The target is a JAB domain-containing protein from Rhizobiaceae.

Target sequence: MDNIVLEWQPAKFVLIHLDCLKKMSRYTRGSERDREAGGIFLGNYRGLHTEITAITEPLPLDRRGRFVFDRNDPGHHQAARSAWTRSGRTTTFTGEWHTHPEDVPFPSSVDLGTWAELVKKSVDPLTFIILGWRSNWYGVGHGGRIYPARPVS

Starting nanobody, numbered sequentially along the chain: QVQLQESGGGSVQPGGSLTLSCAASGYTFSILNVGWFRQAPGKENEGVAAIWAVDGETTYADSVKGRFTISRDNAKDTVYLRMNSLKPEDTAIYYCASWRNRRGLILTKVYWGQGTQVTVSS

The two are predicted to dock like this:
């Protein structure tokens, strides 16, 4: 089992560490899939390339339900600030993830609206992942657009 | 700049009750989300309860739901955490925190108090 590489435009990549994938996948299985889960991505940029090295997972003050995940707990923000400080200002917020209660997920209009607001305020590419029960949806937001991404490794 | 001061901590027996207070200066609590967090020895800081500015909605961690109640007195710029049916597992330093953004769509600064110790032991 290796890290995964997404391509979102010709020769523009996101590397996702395997332990991040394993942590997210727990929420699509068994009783854990009864409520939507989510969090943020933490990682590093090199130009338009992204390396995702850590995630946050659901925290006690997040709103979770069958069809909803609202990332309300400020611990997600604090994790990003701590990563920034501890890394000497290199590791930062790089995107977000959540689950859908379905086999093959697709972004909702709410997802797209939320992501549009994040992309509007970021000069760096942001990685978005929706995990379903059988497959995942991948995307990258940059320059006011959201590009579908695909695994190439 | 928001300054937060917790009070009301102490030692109680299992099954006892305590009420924590968080007083603010520099801002009116009615425009801020306010939450209580706790850190037990050797564990990560975790959220306990929050009261949201927009609608006064409250959120509780599963471990405290039904036992803890968060409330706000805007006239005193004070938020309370009433803790009933306390268990040894509730032993921790309790921190008050405040922030503006509810959903975390925009990364925002979180303001922390100094903490107050709660000890539940037989």
């Amino acid at each position: 089992m290796d890290n995964i590489v997404l391509e979102w435009q010709p020769a523009k990549f996101v590397l996702i560490h395997l332990d991040c994938l394993k942590k997210m996948s727990r929420y699509t299985r068994g009783s854990e899939r009864d409520r939507e889960a989510g969090g943020i991505f933490l990682g590093n940029y090199r130009g338009l390339h992204t390396e995702i090295t850590a995630i946050t997972e659901p925290l006690p003050l997040d709103r979770r339900g069958r069809f909803v995940f609202d990332r309300n707990d400020p611990g997600h923000h604090q994790a990003a600030r701590s990563a920034w400080t501890r890394s000497g200002r290199t590791t930062t917020f790089t995107g977000e993830w959540h689950t859908h209660p379905e086999d093959v997920p697709f972004p909702s209009s709410v997802d797209l609206g939320t992501w549009a607001e994040l992309v509007k305020k970021s000069v760096d590419p942001l990685t978005f992942i929706i995990l379903g029960w059988r497959s995942n949806w991948y995307g990258v937001g940059h320059g006011g657009r959201i590009y579908p991404a695909r695994p190439v490794s | 700049q928001v300054q937060l001061q917790e009070s009301g901590g102490g030692s109680v027996q299992p099954g006892g009750s305590l009420t924590l207070s968080c007083a603010a200066s520099g801002y009116t609590f009615s425009i801020l989300n306010v939450g209580w967090f706790r850190q037990a020895p050797g564990k990560e800081n975790e959220g306990v309860a929050a009261i949201w500015a927009v609608d006064g909605e409250t959120t509780y961690a599963d471990s405290v739901k039904g036992r803890f109640t968060i409330s706000r007195d805007n006239a005193k710029d004070t938020v309370y955490l009433r803790m009933n049916s306390l268990k040894p597992e509730d032993t921790a330093i309790y921190y008050c925190a405040s922030w503006r953004n509810r959903r975390g769509l925009i990364l925002t600064k979180v303001y922390w108090g100094q903490g107050t110790q709660v000890t539940v032991s037989s």

All structures and effects on binding are estimates from computational modelling, not measured results.

## Variant 1

In the starting nanobody, our first template, Trp52 in CDR2 packs against target Asn72, while Arg103 in CDR3 grazes target Asp70, Arg71 and Asn72. What does Trp52Ser/Arg103Phe do?

Prediction: It ranks worse, with no reliable pose. Losing the large ring or the positive charge could be responsible.

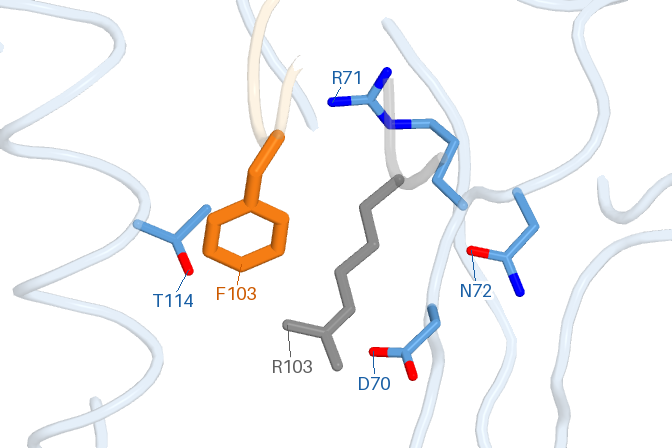
Arg103Phe overlaid on the template's pose near target Asp70, Arg71 and Asn72, with the old side chain gray, the new orange and the target's residues blue. Only one of the repeated predictions is pictured each time, with dashes for its possible hydrogen bonds; a bond that most other predictions lack is treated as absent in the text.

## Variant 2

Trp99 in CDR3 rests on target Pro74, and Trp52 on target Asn72. How does Trp52Ser/Trp99Phe fare?

Prediction: The modelled interaction gets much weaker, and the pose is uncertain. Shrinking both tryptophans may remove too much packing against this part of the target.

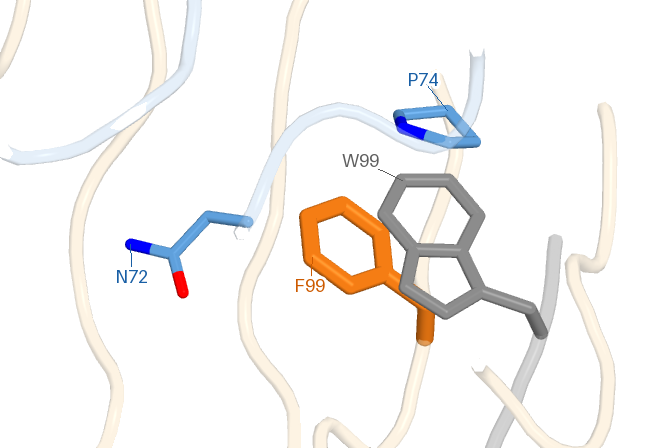
Trp99Phe beside target Asn72 and Pro74.

## Variant 3

Thr59 in CDR2 touches target Leu61, and Thr108 in CDR3 makes a backbone hydrogen bond with target His77. What follows from Thr59Ile/Thr108Ala?

Prediction: Predicted binding is reduced, without a dependable pose. Alanine could keep a backbone bond, so the contacts give no clear explanation.

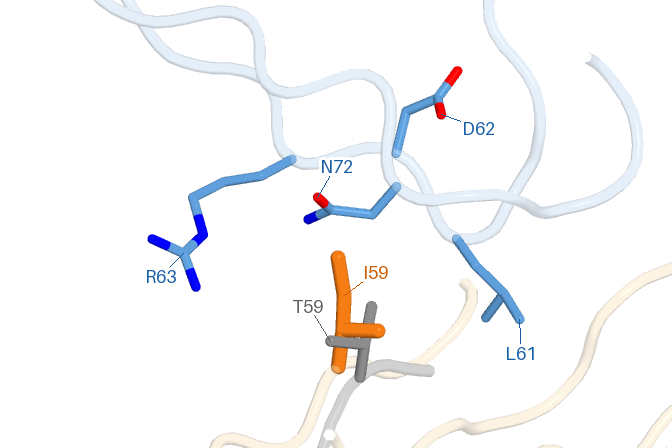
Thr59Ile among target Leu61, Asp62, Arg63 and Asn72.

## Variant 4

In CDR3, Arg103 brushes target Asp70, Arg71 and Asn72, while Lys109 has no consistent contact. What is the effect of Arg103Leu/Lys109Gln?

Prediction: The pair is predicted to be damaging and leaves the placement unresolved. As in variant 1, a positive charge near target Asp70 disappears, which may matter, though neither variant isolates it.

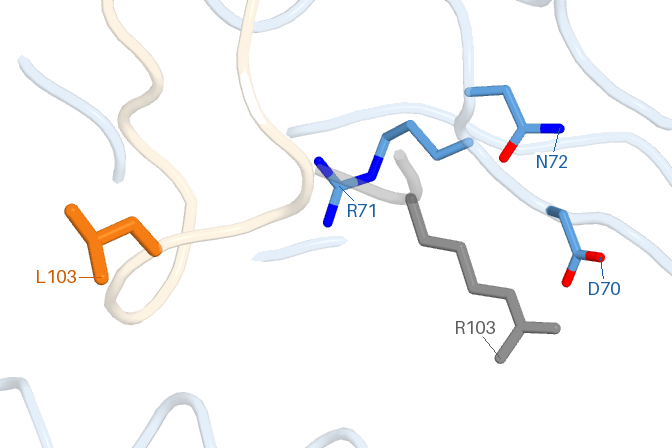
Arg103Leu overlaid on the template's pose near target Asp70, Arg71 and Asn72.

## Variant 5

Neither Val34 in CDR1 nor Val54 in CDR2 touches the target consistently. How does Val34Pro/Val54Ala compare?

Prediction: It ranks better and becomes the template. Both positions remain out of contact, but binder Asp55 and Glu57 gain salt bridges with target Arg63, and Trp99 reaches target Leu61. The benefit is probably indirect, through the shape of the binder's loops.

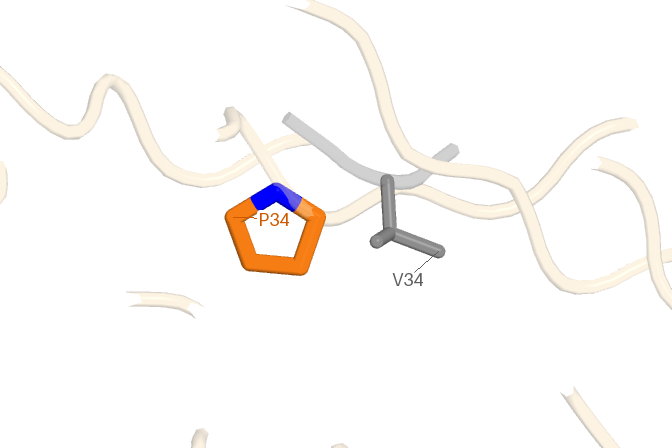
Val34Pro, with no target residue close enough to draw.

## Variant 6

In the template's CDR3, Leu105 packs on target Lys121, Ile106 has a backbone hydrogen bond with target His77, and Leu107 leans on that histidine. What does Leu105Ser/Ile106Phe/Leu107Asp do?

Prediction: Predicted binding is improved, and all three changes are carried forward. Phe106 nestles against target Ile40, His76, His77, Ala80 and Phe93, while Ser105 and Asp107 make only glancing contact. Binder Gly104 gains a backbone-to-backbone hydrogen bond with target Leu118. The ring plausibly fills a largely hydrophobic pocket between helix and strands, though its contribution is not isolated.

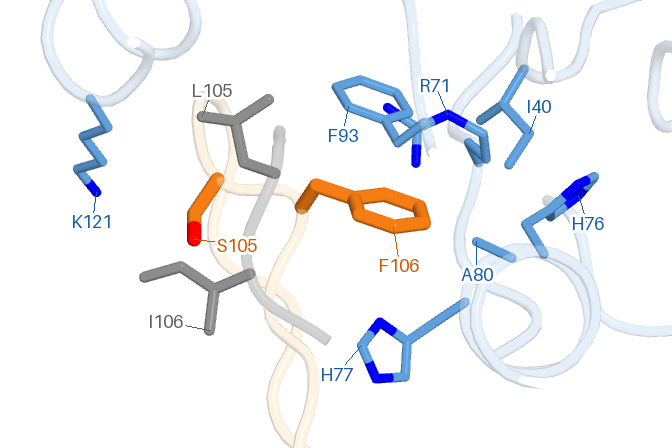
Ile106Phe and Leu105Ser with target Ile40, His76, His77, Ala80, Phe93 and Lys121.

## Variant 7

Binder Gly104 bonds to the backbone of target Leu118, and binder Val110 packs on target Pro74. What happens with Gly104Val/Val110Ser?

Prediction: It ranks far worse, and no trustworthy pose emerges. Valine may obstruct a backbone shape that glycine allows, while serine offers the proline less nonpolar surface.

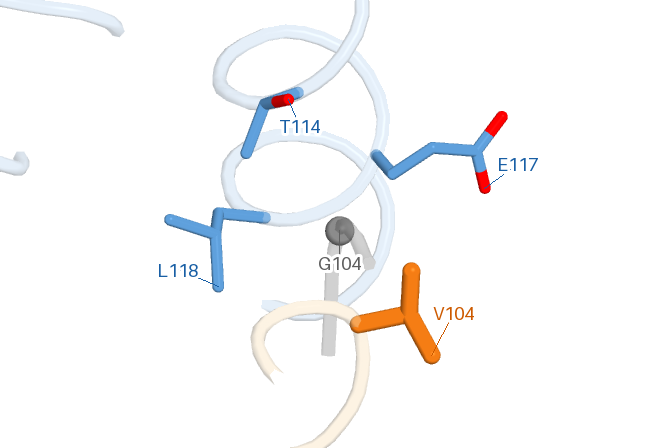
Gly104Val near target Thr114, Glu117 and Leu118.

## Variant 8

Asp55 in CDR2 forms a salt bridge with target Arg63, and Phe106 occupies the pocket by target Phe93. How does Asp55Trp/Phe106Leu rank?

Prediction: It ranks worse. Trp55 finds no lasting contact. Leu106 makes a backbone hydrogen bond with target His77 but packs only on His77 and Phe93, and Gly104 loses its bond. The missing charge pair and emptier pocket could both contribute.

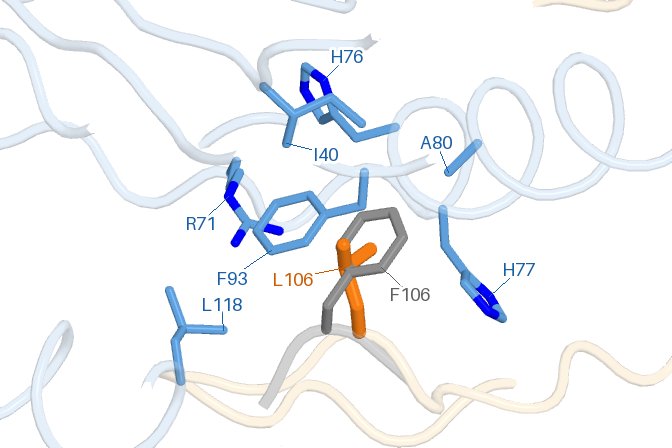
Phe106Leu among target Ile40, His76, His77, Ala80 and Phe93.

## Variant 9

Binder Thr59 lies against target Leu61, and Phe106 sits in its pocket. What is expected of Thr59Leu/Phe106Ile?

Prediction: Predicted binding is essentially unchanged, and the template stays. Ile106 packs only on target Phe93 and makes a backbone hydrogen bond with His77, while Gly104's bond is lost. However, Leu59 touches target Asn72 as well as Leu61, and binder Asp62 gains a salt bridge with target Arg35. These gains may offset the losses, so a ring at 106 appears dispensable here.

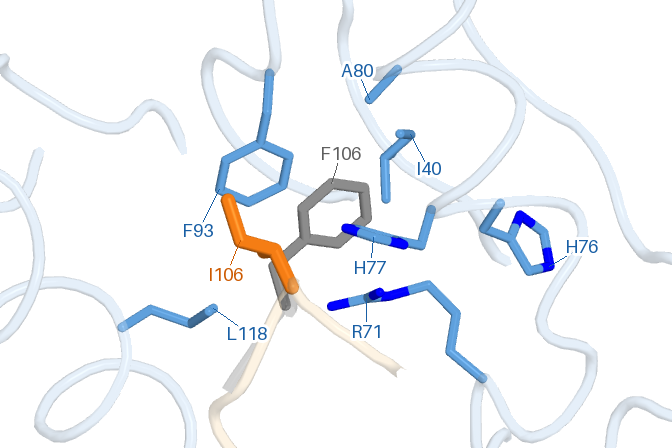
Phe106Ile among target Ile40, His76, His77, Ala80 and Phe93.

## Variant 10

Gly104 holds its backbone bond with target Leu118, and neighboring Ser105 skims target Leu118 and Lys121. What does Gly104Leu/Ser105Val bring?

Prediction: The modelled interaction gets weaker. Leu104 only grazes target His77, with which Val105 makes a backbone hydrogen bond. Phe106 loses target Ile40 and His76, and Asn101 stops packing on target Asn72. Binder Arg103 pairs with target Glu96 but nears the like-charged Arg71, and binder Asp62 pairs with target Arg35. CDR3 seems to shift into a poorer fit despite these salt bridges.

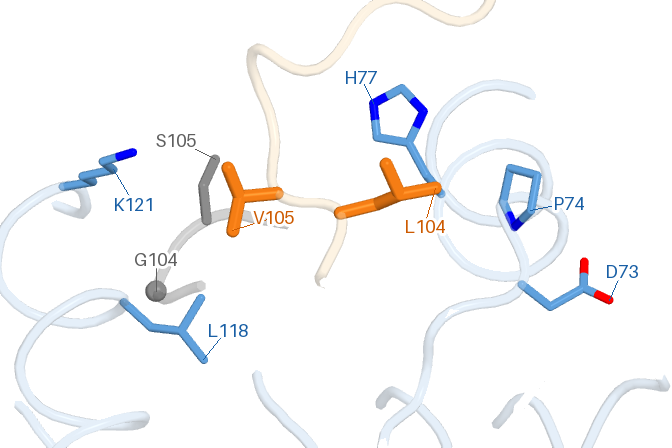
Gly104Leu/Ser105Val near target His77, Leu118 and Lys121, with the old binder overlaid on the new pose.

## Variant 11

Binder Trp99 packs on target Leu61 and Pro74 and hydrogen-bonds to the backbone of Asn72. Arg103 forms a salt bridge with target Asp70 and touches target Val110 and Thr114, while Phe106 fills the pocket. How does Trp99Phe/Arg103Gly/Phe106Trp fare?

Prediction: Predicted binding is greatly reduced, with no settled pose. Phe99 lacks tryptophan's hydrogen-bond donor, Gly103 has no side chain, and Trp106 may be too large. Any of these could be responsible.

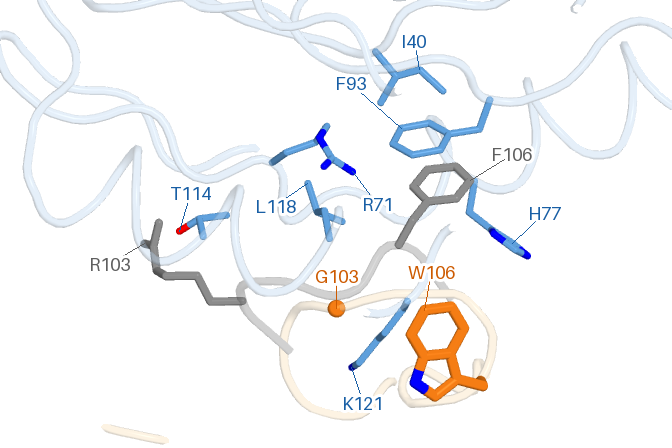
Phe106Trp and Arg103Gly overlaid on the template's pose near target Ile40, His77, Phe93 and Thr114.

## Variant 12

Near Phe106 in its pocket, binder Thr108 lightly touches target Pro74 and His77. What is the result of Phe106Leu/Thr108Arg?

Prediction: The combination is predicted to be damaging. Arg108 packs on target His77 and hydrogen-bonds to the backbone of Arg71, but approaches that residue's positive charge. Leu106 makes a backbone bond with His77 and packs only on target Phe93, and Gly104's bond disappears. Variant 9 tolerates similar losses, so leucine's shape or charge repulsion may make the difference.

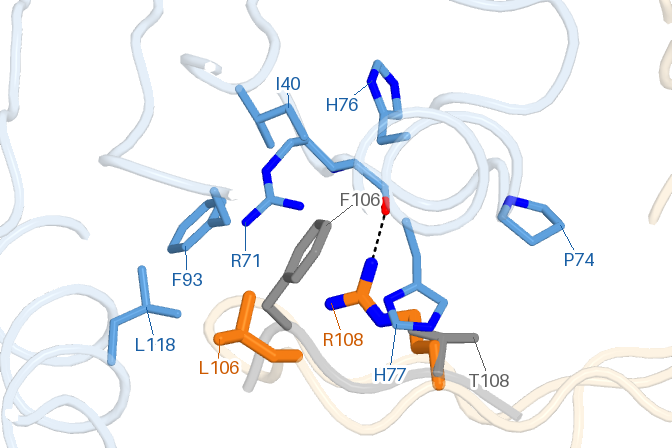
Phe106Leu/Thr108Arg with target Arg71, Pro74, His77 and Phe93.

## Variant 13

Ala50 in CDR2 packs against target Leu61, and Gly104 bonds to target Leu118. What does Ala50Lys/Gly104Ala do?

Prediction: This variant ranks far worse and cannot be placed reliably. Lysine puts a long, charged chain by a nonpolar contact, and even a methyl group at 104 may disturb the loop.

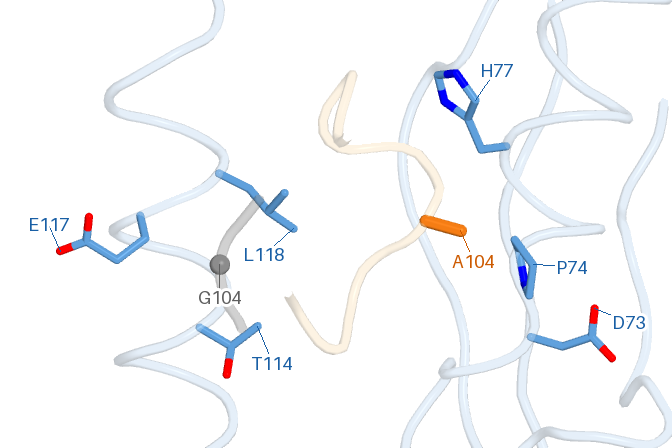
Gly104Ala overlaid on the template's pose near target His77, Thr114, Glu117 and Leu118.

## Variant 14

Binder Trp52 packs on target Arg63 and Asn72, while Asn101 in CDR3 both touches and hydrogen-bonds to Asn72. How does Trp52Asn/Asn101Arg compare?

Prediction: The modelled interaction gets much stronger, making this the template. Arg101 packs along target Arg71 and Asn72 and hydrogen-bonds to the Arg71 backbone, despite the like charges. Asn52 only brushes target Arg63, against which Glu57 now packs, and Phe106 loses target His76. Arginine's reach may suit this loop, perhaps using room freed at 52, since Trp52Ser appears in worse-ranking variants without it. Neither change is tested alone.

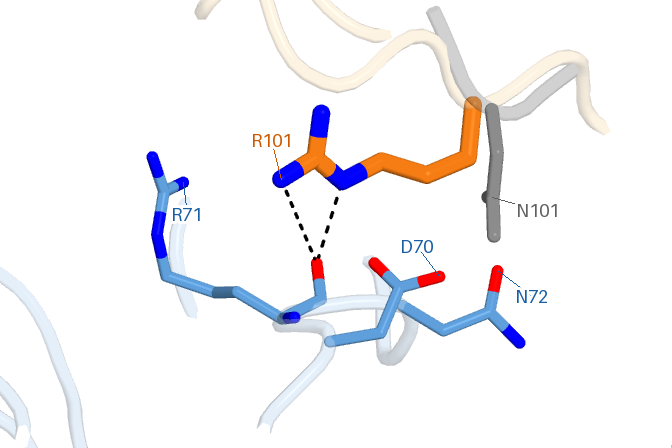
Asn101Arg beside target Asp70, Arg71 and Asn72.

## Variant 15

Binder Ala50 contacts target Leu61, and Asp55 pairs with target Arg63. What follows from Ala50Phe/Asp55Val?

Prediction: The pair is predicted to be very damaging, and its pose is unreliable. Phenylalanine, like lysine, may be too bulky at 50, and valine cannot form the salt bridge.

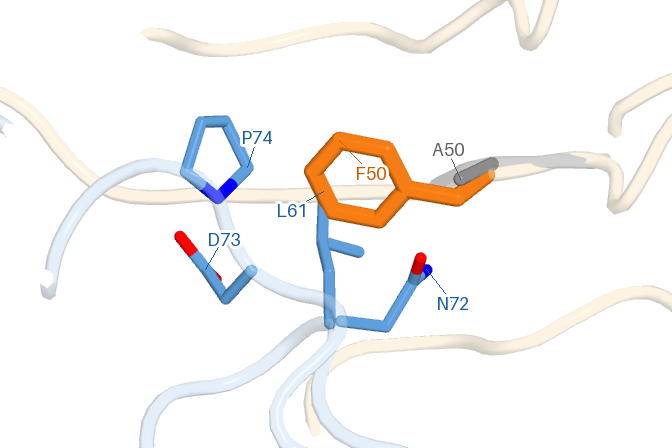
Ala50Phe overlaid on the template's pose near target Leu61, Asn72, Asp73 and Pro74.

## What the target wants

The best design is variant 14, which ranks far better than the start and has a confidently modelled interface. It carries Val34Pro/Trp52Asn/Val54Ala/Asn101Arg/Leu105Ser/Ile106Phe/Leu107Asp.

Final sequence: QVQLQESGGGSVQPGGSLTLSCAASGYTFSILNPGWFRQAPGKENEGVAAINAADGETTYADSVKGRFTISRDNAKDTVYLRMNSLKPEDTAIYYCASWRRRRGSFDTKVYWGQGTQVTVSS

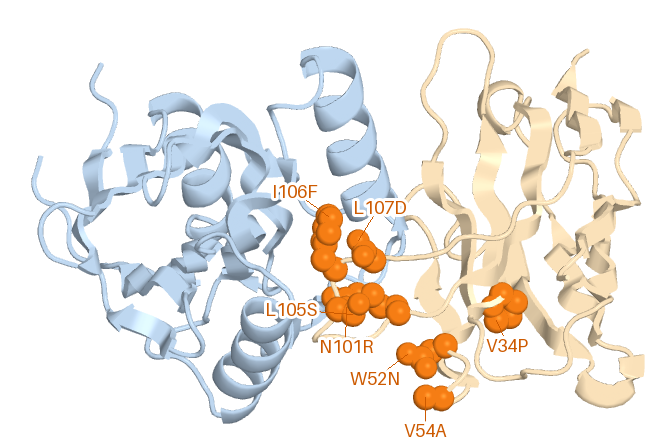
The final complex, with the target pale blue, the binder pale orange and side chains that differ from the start as orange spheres.

The predictions favor nonpolar cover for target Leu61 and Pro74, supplied by binder Phe37, Trp99, Val110 and a small Ala50, with Thr59 alongside. They also favor a hydrophobic residue at binder position 106 by target Phe93. Phenylalanine makes the broadest contact, and isoleucine is tolerated together with Leu59.

Around this core, the preferred design places acidic Asp55 and Glu57 against target Arg63, and binder Asp62 against target Arg35. Binder Asn33, Trp99 and Arg101 hydrogen-bond to the target's Arg71–Asn72 loop, with a smaller Asn52 accompanying Arg101. The long Arg103 side chain lies against target Asp70, Val110 and Thr114.

In the binder, the predictions argue against bulk at 50, any side chain at 104, leucine or tryptophan at 106, phenylalanine at 99, and removing the charge at 55 or 103. Every variant combines changes, so these single-position preferences remain inferences.